Fitting a nanobody to a Rhizobium DUF982 protein

A helical surface that mixes greasy side chains with charged ones poses an awkward chemical problem: a binder has to cover the hydrophobic part without stranding the nearby charges away from water or a partner. The target here, a DUF982 domain-containing protein from Rhizobium, offers such a surface, and the binder is a nanobody.

The target sequence is: MSRRYFSRHNEPLDCDDLRRCRLVLDAICAEFGIEQGSEEATRIAAITIELYQQGVRNIGQLKHLVDAARGLDLSEHAISEGPPTQTSA

The starting nanobody is: QVQLVESGGGLVQAGGSLRLSCAASGFTVNFYATAWFRRAPGKEREFVAAISLLEPGTYYADSVKGRFTISRDHAKNTVSLQMNSLRPEDTAVYYCAAGFLDDDSLSDPELYAYWGQGTRVTVSA

Computed backbone of the complex, before any changes:
Amino acid sequence: MSRRYFSRHNEPLDCDDLRRCRLVLDAICAEFGIEQGSEEATRIAAITIELYQQGVRNIGQLKHLVDAARGLDLSEHAISEGPPTQTSA
Amino acid sequence: QVQLVESGGGLVQAGGSLRLSCAASGFTVNFYATAWFRRAPGKEREFVAAISLLEPGTYYADSVKGRFTISRDHAKNTVSLQMNSLRPEDTAVYYCAAGFLDDDSLSDPELYAYWGQGTRVTVSA
């Protein structure tokens, strides 16, 4: 296996990483009718990237965890990686 | 209210062909890995074929490679399995499945979240 995935602790996300995160985001948005570019979509993307950077590389596990984080716990665990810049009307 | 509904099963003579179809509702097939599994009497579910999330990718069990073709139709939101050169050992209930999983996990039935109820295929000698 290539070292490309071996040292993920501090490496920036490459195009393949972002593609995996985008697949999760797109699936959740389609499943729940969440508009692209919305505040909710931005929060889901942030949660997805955070979990991916913590080492959740399996996209099924990633989607499952993102679903859980945004579901019943979203209001209690609001995205602390910084809020979206603001609601764009 | 995700649903998968299989159709196209039936009785066919050995050497014949059959096309199974799986209609999806409540989700878009292009956002999921989709697969066919089968269960013969007295046996465990066996992987038949899958379309991966990462494009483009189709995967087949060795026992069906060259005879079966999996495809999807985005406009109809369906997944199909074209089965040619059928053999008596292909007799089984065929299940359509969908899940959100990597290419290296496509043959594991436990990772698929959504399942149809199955369509029976009987291949007579």

Every structure and binding effect described here is computed rather than measured. Residues are numbered sequentially along each chain, not by an antibody scheme. Each design adds substitutions to the running best, initially the starting nanobody, which has no reliably predicted position on the target.

The first design pairs Y32Q in the CDR1 loop with D102T in CDR3, and predicted binding goes down. An aromatic ring and a negative charge give way to neutral polar groups, but with neither complex placed reliably, contacts cannot explain the drop.

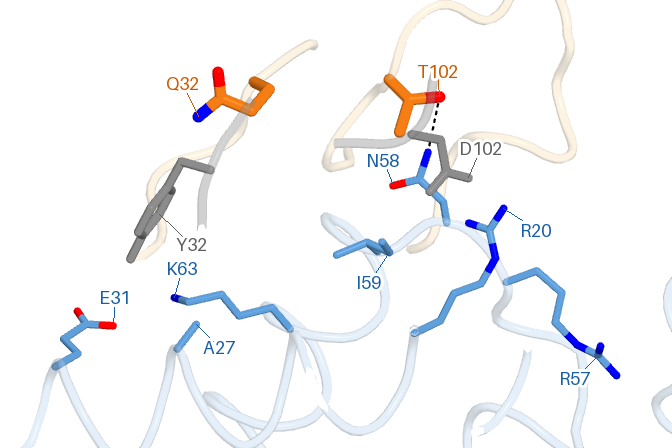
Y32Q and D102T near target Arg20, Glu31 and Ile59, with old side chains gray, new ones orange and target residues blue. Only one of the repeated predictions is pictured each time, with dashes for its possible hydrogen bonds; some don't hold up in repeat predictions, and the text doesn't count them.

With F31L in CDR1 and D102G, computed binding strength seems level with the running best. Both side chains shrink, and the nanobody's position stays uncertain.

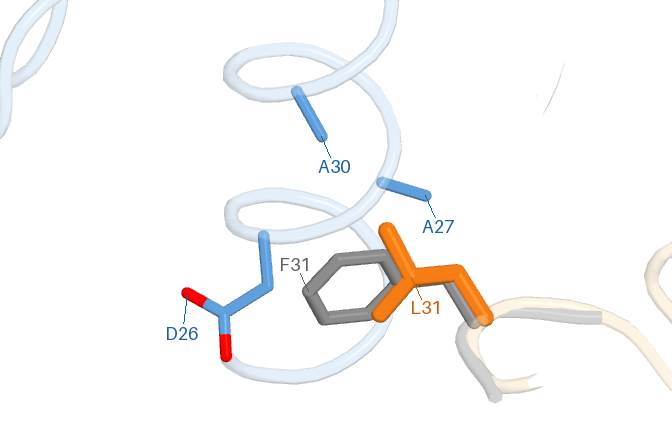
F31L beside target Asp26, Ala27 and Ala30.

E55W in CDR2 and F100E in CDR3 are predicted to leave the nanobody binding less tightly. One loop trades an acid for an aromatic ring and the other does the reverse, with no dependable structure to say which matters.

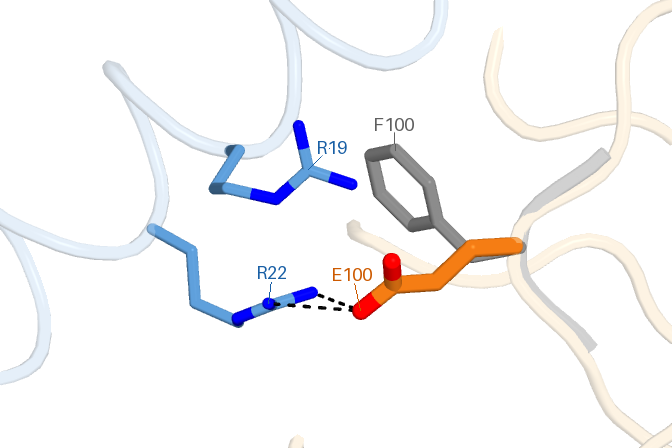
F100E near target Arg19 and Arg22, with the old binder laid onto the new pose.

When E55W comes with D102F, modelled binding falls. Two acids become bulky aromatics, though the placement is again too doubtful to supply a reason.

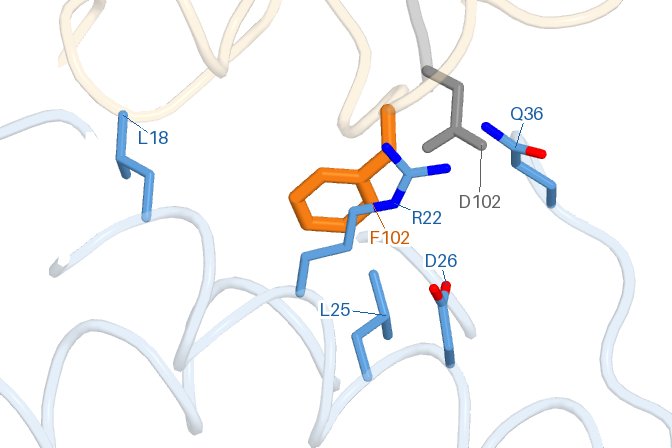
D102F near target Leu18, Arg22 and Leu25, with the old binder laid onto the new pose.

Predicted affinity for the S105Y variant looks about the same as for the running best. A large phenol in place of this small CDR3 serine does not settle the nanobody onto a site.

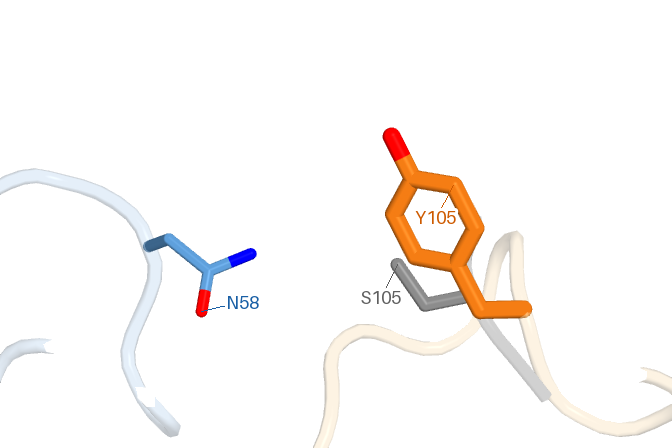
S105Y beside target Asn58.

Y32H and S105L are expected to leave binding about as tight as before. A smaller ring in CDR1 and a greasier side chain in CDR3 still yield no trustworthy contacts.

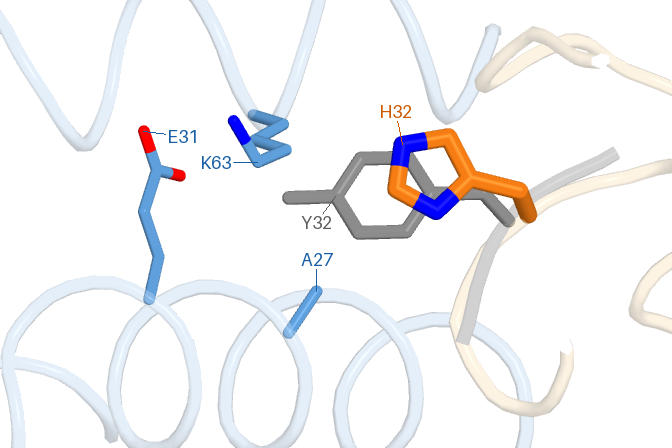
Y32H near target Ala27, Glu31 and Lys63.

With F31P and F100Y, computed binding goes down. Proline restricts the CDR1 backbone and tyrosine adds a hydroxyl to CDR3, but the uncertain complex cannot separate their effects.

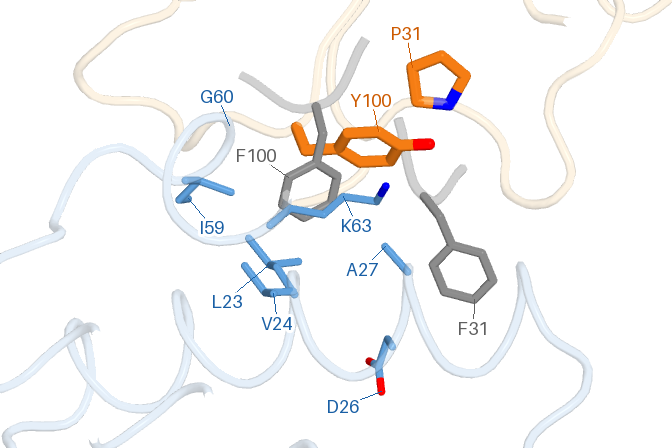
F31P and F100Y near target Leu23, Val24, Ala27 and Ile59.

The variant carrying P56G in CDR2 and S105A seems weaker in predicted binding than the running best. Glycine may loosen the loop, although no reliable contacts support that guess. The starting nanobody remains the running best.

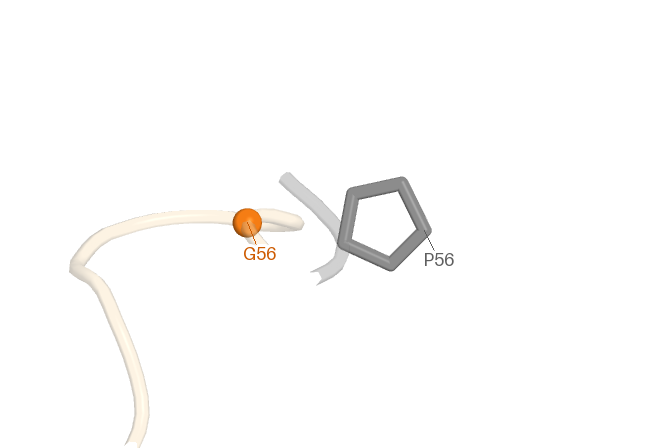
P56G with the old binder laid onto the new pose and no target residue close enough to draw.

F31Y alone is predicted to leave the nanobody binding more tightly. There is now a credible complex, in which binder Tyr31 rests against Asp26, Ala27 and Ala30 on a target helix. Small alanines leave room for a ring, and the added hydroxyl may suit the polar surroundings better than bare phenylalanine, though no hydrogen bond appears. This design becomes the running best.

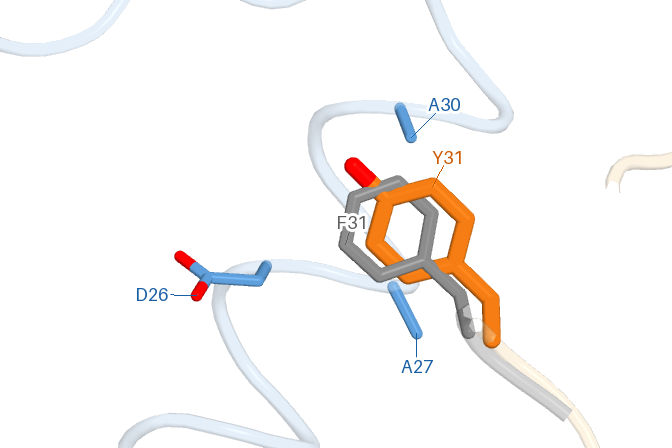
F31Y beside target Asp26, Ala27 and Ala30.

What happens to modelled binding with L54M in CDR2 and D104H in CDR3 is that it drops. Binder Leu54 only grazes target Arg20, Leu23 and Ile59, whereas methionine settles against Arg20 and Ile59. Meanwhile, binder Asp104 hydrogen-bonds to target Asn58, which histidine merely brushes. The lost bond may outweigh the closer packing, but neither substitution is tested alone.

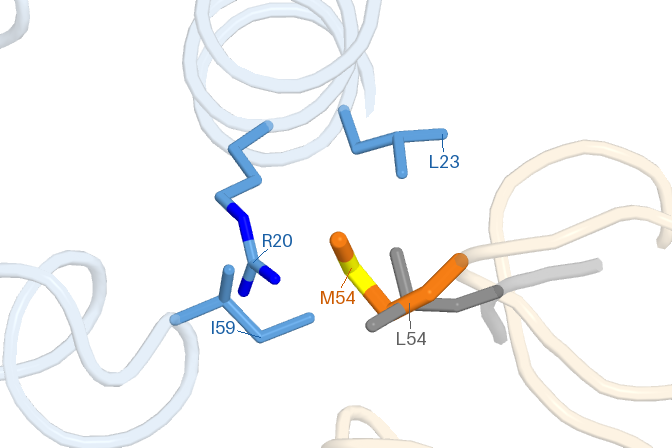
L54M beside target Arg20, Leu23 and Ile59.

Predicted binding strength with Y32H and F100L is far lower than for the running best. Beforehand, binder Tyr32 hydrogen-bonds to target Glu31, and binder Phe100 lies against target Leu23, Val24, Ala27, Ile59 and Lys63. Afterwards, the nanobody has no dependable placement. Leucine may be too small for that largely hydrophobic patch, and histidine too short to reach the acid, so either could be responsible.

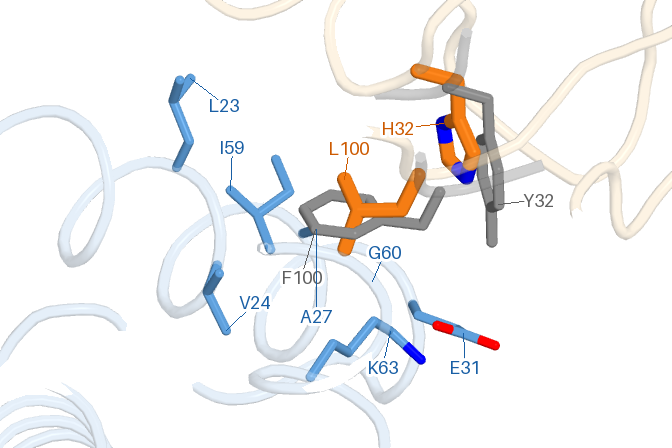
Y32H and F100L near target Leu23, Val24, Glu31 and Lys63.

L53I in CDR2 is expected to leave the nanobody binding just as tightly. Both isomers lean on target Ile59, which suggests that this hydrophobic contact tolerates either branching pattern. The running best keeps Leu53.

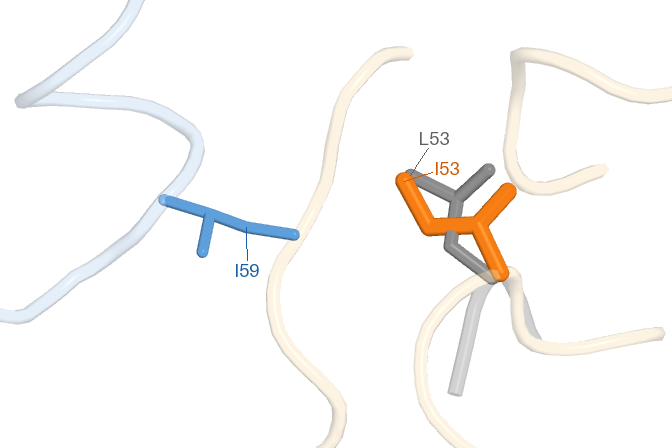
L53I beside target Ile59, with the old binder laid onto the new pose.

With L54I and S105E, computed binding goes up. Binder Ile54 sits snugly against target Arg20, Leu23 and Ile59, which leucine only skims, and neighboring binder Leu53 gains contact with target Leu23. Binder Glu105 hydrogen-bonds to target Asn58, which the shorter serine hardly reaches. Better packing and longer polar reach could each contribute, and both substitutions are carried forward.

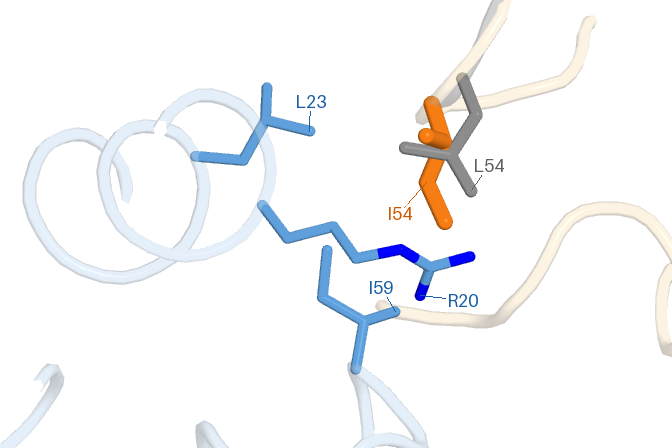
L54I beside target Arg20, Leu23 and Ile59.

Modelled affinity for the D102Y variant is much lower than for the running best. Binder Asp102 forms a salt bridge with target Arg20, nestles against Asn58 and Ile59, and hydrogen-bonds to the Ile59 backbone. With tyrosine, the complex is no longer reliably placed. A bulky neutral ring presumably cannot replace a carboxylate that serves both a positive charge and a backbone group.

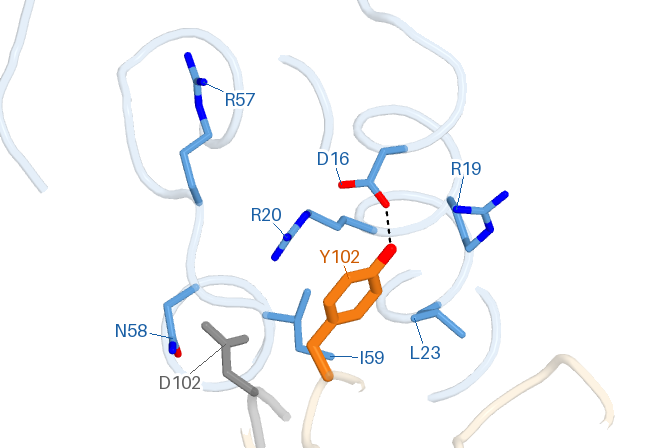
D102Y near target Arg20, Asn58 and Ile59.

Y32G is predicted to leave the nanobody binding far less tightly. In the running best, Tyr32 only brushes target Ala27 and Glu31, and glycine makes no lasting contact. The change also reaches binder Phe100, which gains a backbone hydrogen bond with target Gly60 but loses its packing on Leu23 and Val24. The tyrosine may therefore help hold Phe100 in place, or glycine may make CDR1 too flexible.

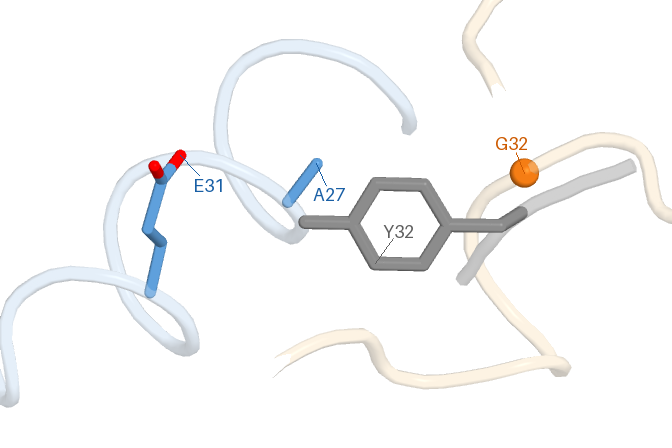
Y32G beside target Ala27 and Glu31.

With D102E and A113K, both in CDR3, predicted binding rises. Binder Glu102 keeps the aspartate's salt bridge to target Arg20, its packing on Asn58 and Ile59, and its bond to the Ile59 backbone. Neither alanine nor lysine at binder position 113 touches the target steadily. Elsewhere, binder Ile54 gains a backbone hydrogen bond to target Arg19, while binder Leu53 slips off target Leu23. The longer acid may let the loops resettle, but the contacts do not show which substitution helps. Both join the running best.

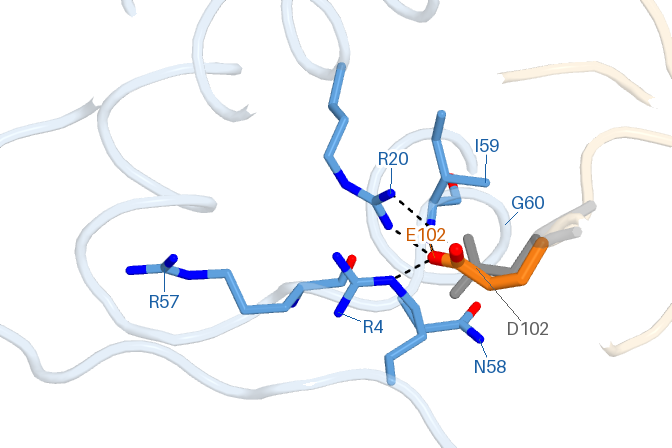
D102E near target Arg20, Asn58 and Ile59.

Computed binding strength for the F100Y variant seems level with the running best. Tyrosine keeps the ring's packing on target Val24, Ala27, Ile59 and Lys63 and adds hydrogen bonds to the backbone of Leu23 and Val24. It gives up packing on Leu23 and the backbone bond that Phe100 now makes with target Gly60. The gains and losses plausibly cancel, and Phe100 stays.

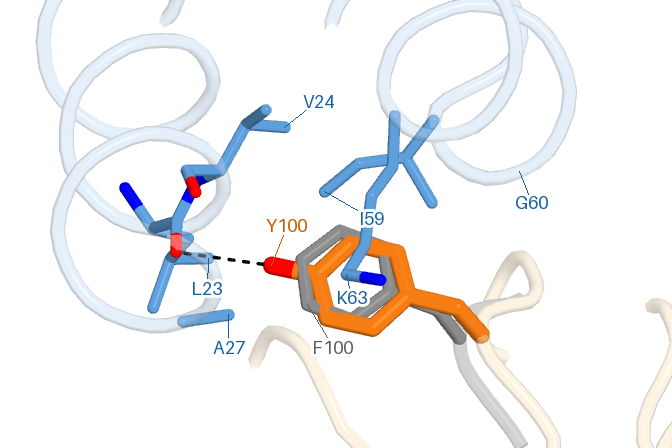
F100Y near target Leu23, Val24, Gly60 and Lys63.

The best design overall carries F31Y, L54I, D102E, S105E and A113K. It is predicted to bind far better than the start, with moderate confidence in the modelled interface.

Its sequence is: QVQLVESGGGLVQAGGSLRLSCAASGFTVNYYATAWFRRAPGKEREFVAAISLIEPGTYYADSVKGRFTISRDHAKNTVSLQMNSLRPEDTAVYYCAAGFLEDDELSDPELYKYWGQGTRVTVSA

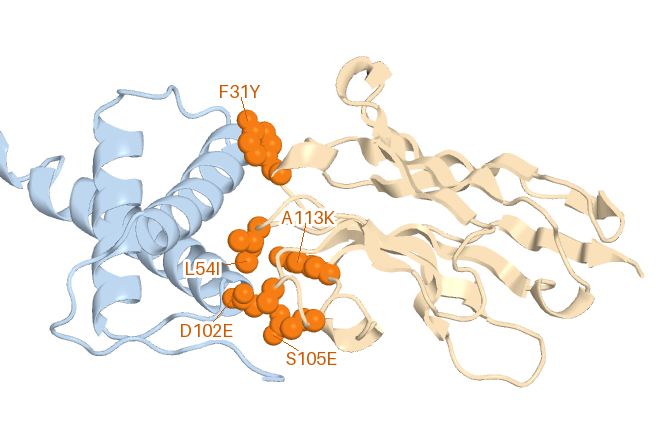
The whole final complex, with the target pale blue, the binder pale orange and side chains that differ from the start as orange spheres.

The predictions favor an aromatic ring, phenylalanine or tyrosine, at binder position 100, over the patch formed by target Leu23, Val24, Ala27, Ile59 and Lys63. Branched hydrophobic side chains at binder positions 53 and 54 extend that cover around target Ile59 and Leu23. In CDR1, they favor Tyr31 against target Asp26, Ala27 and Ala30, and Tyr32 bonding to target Glu31 while resting on Lys63.

Around this core, the favored design uses acids: binder Glu55 pairs with target Arg19, binder Glu102 with target Arg20 and the Ile59 backbone, and binder Glu105 with target Asn58. Once this interface has formed, the clearest things to avoid are glycine at binder position 32 and a bulky neutral ring in place of the acid at 102, along with shrinking the side chains at 32 and 100 together.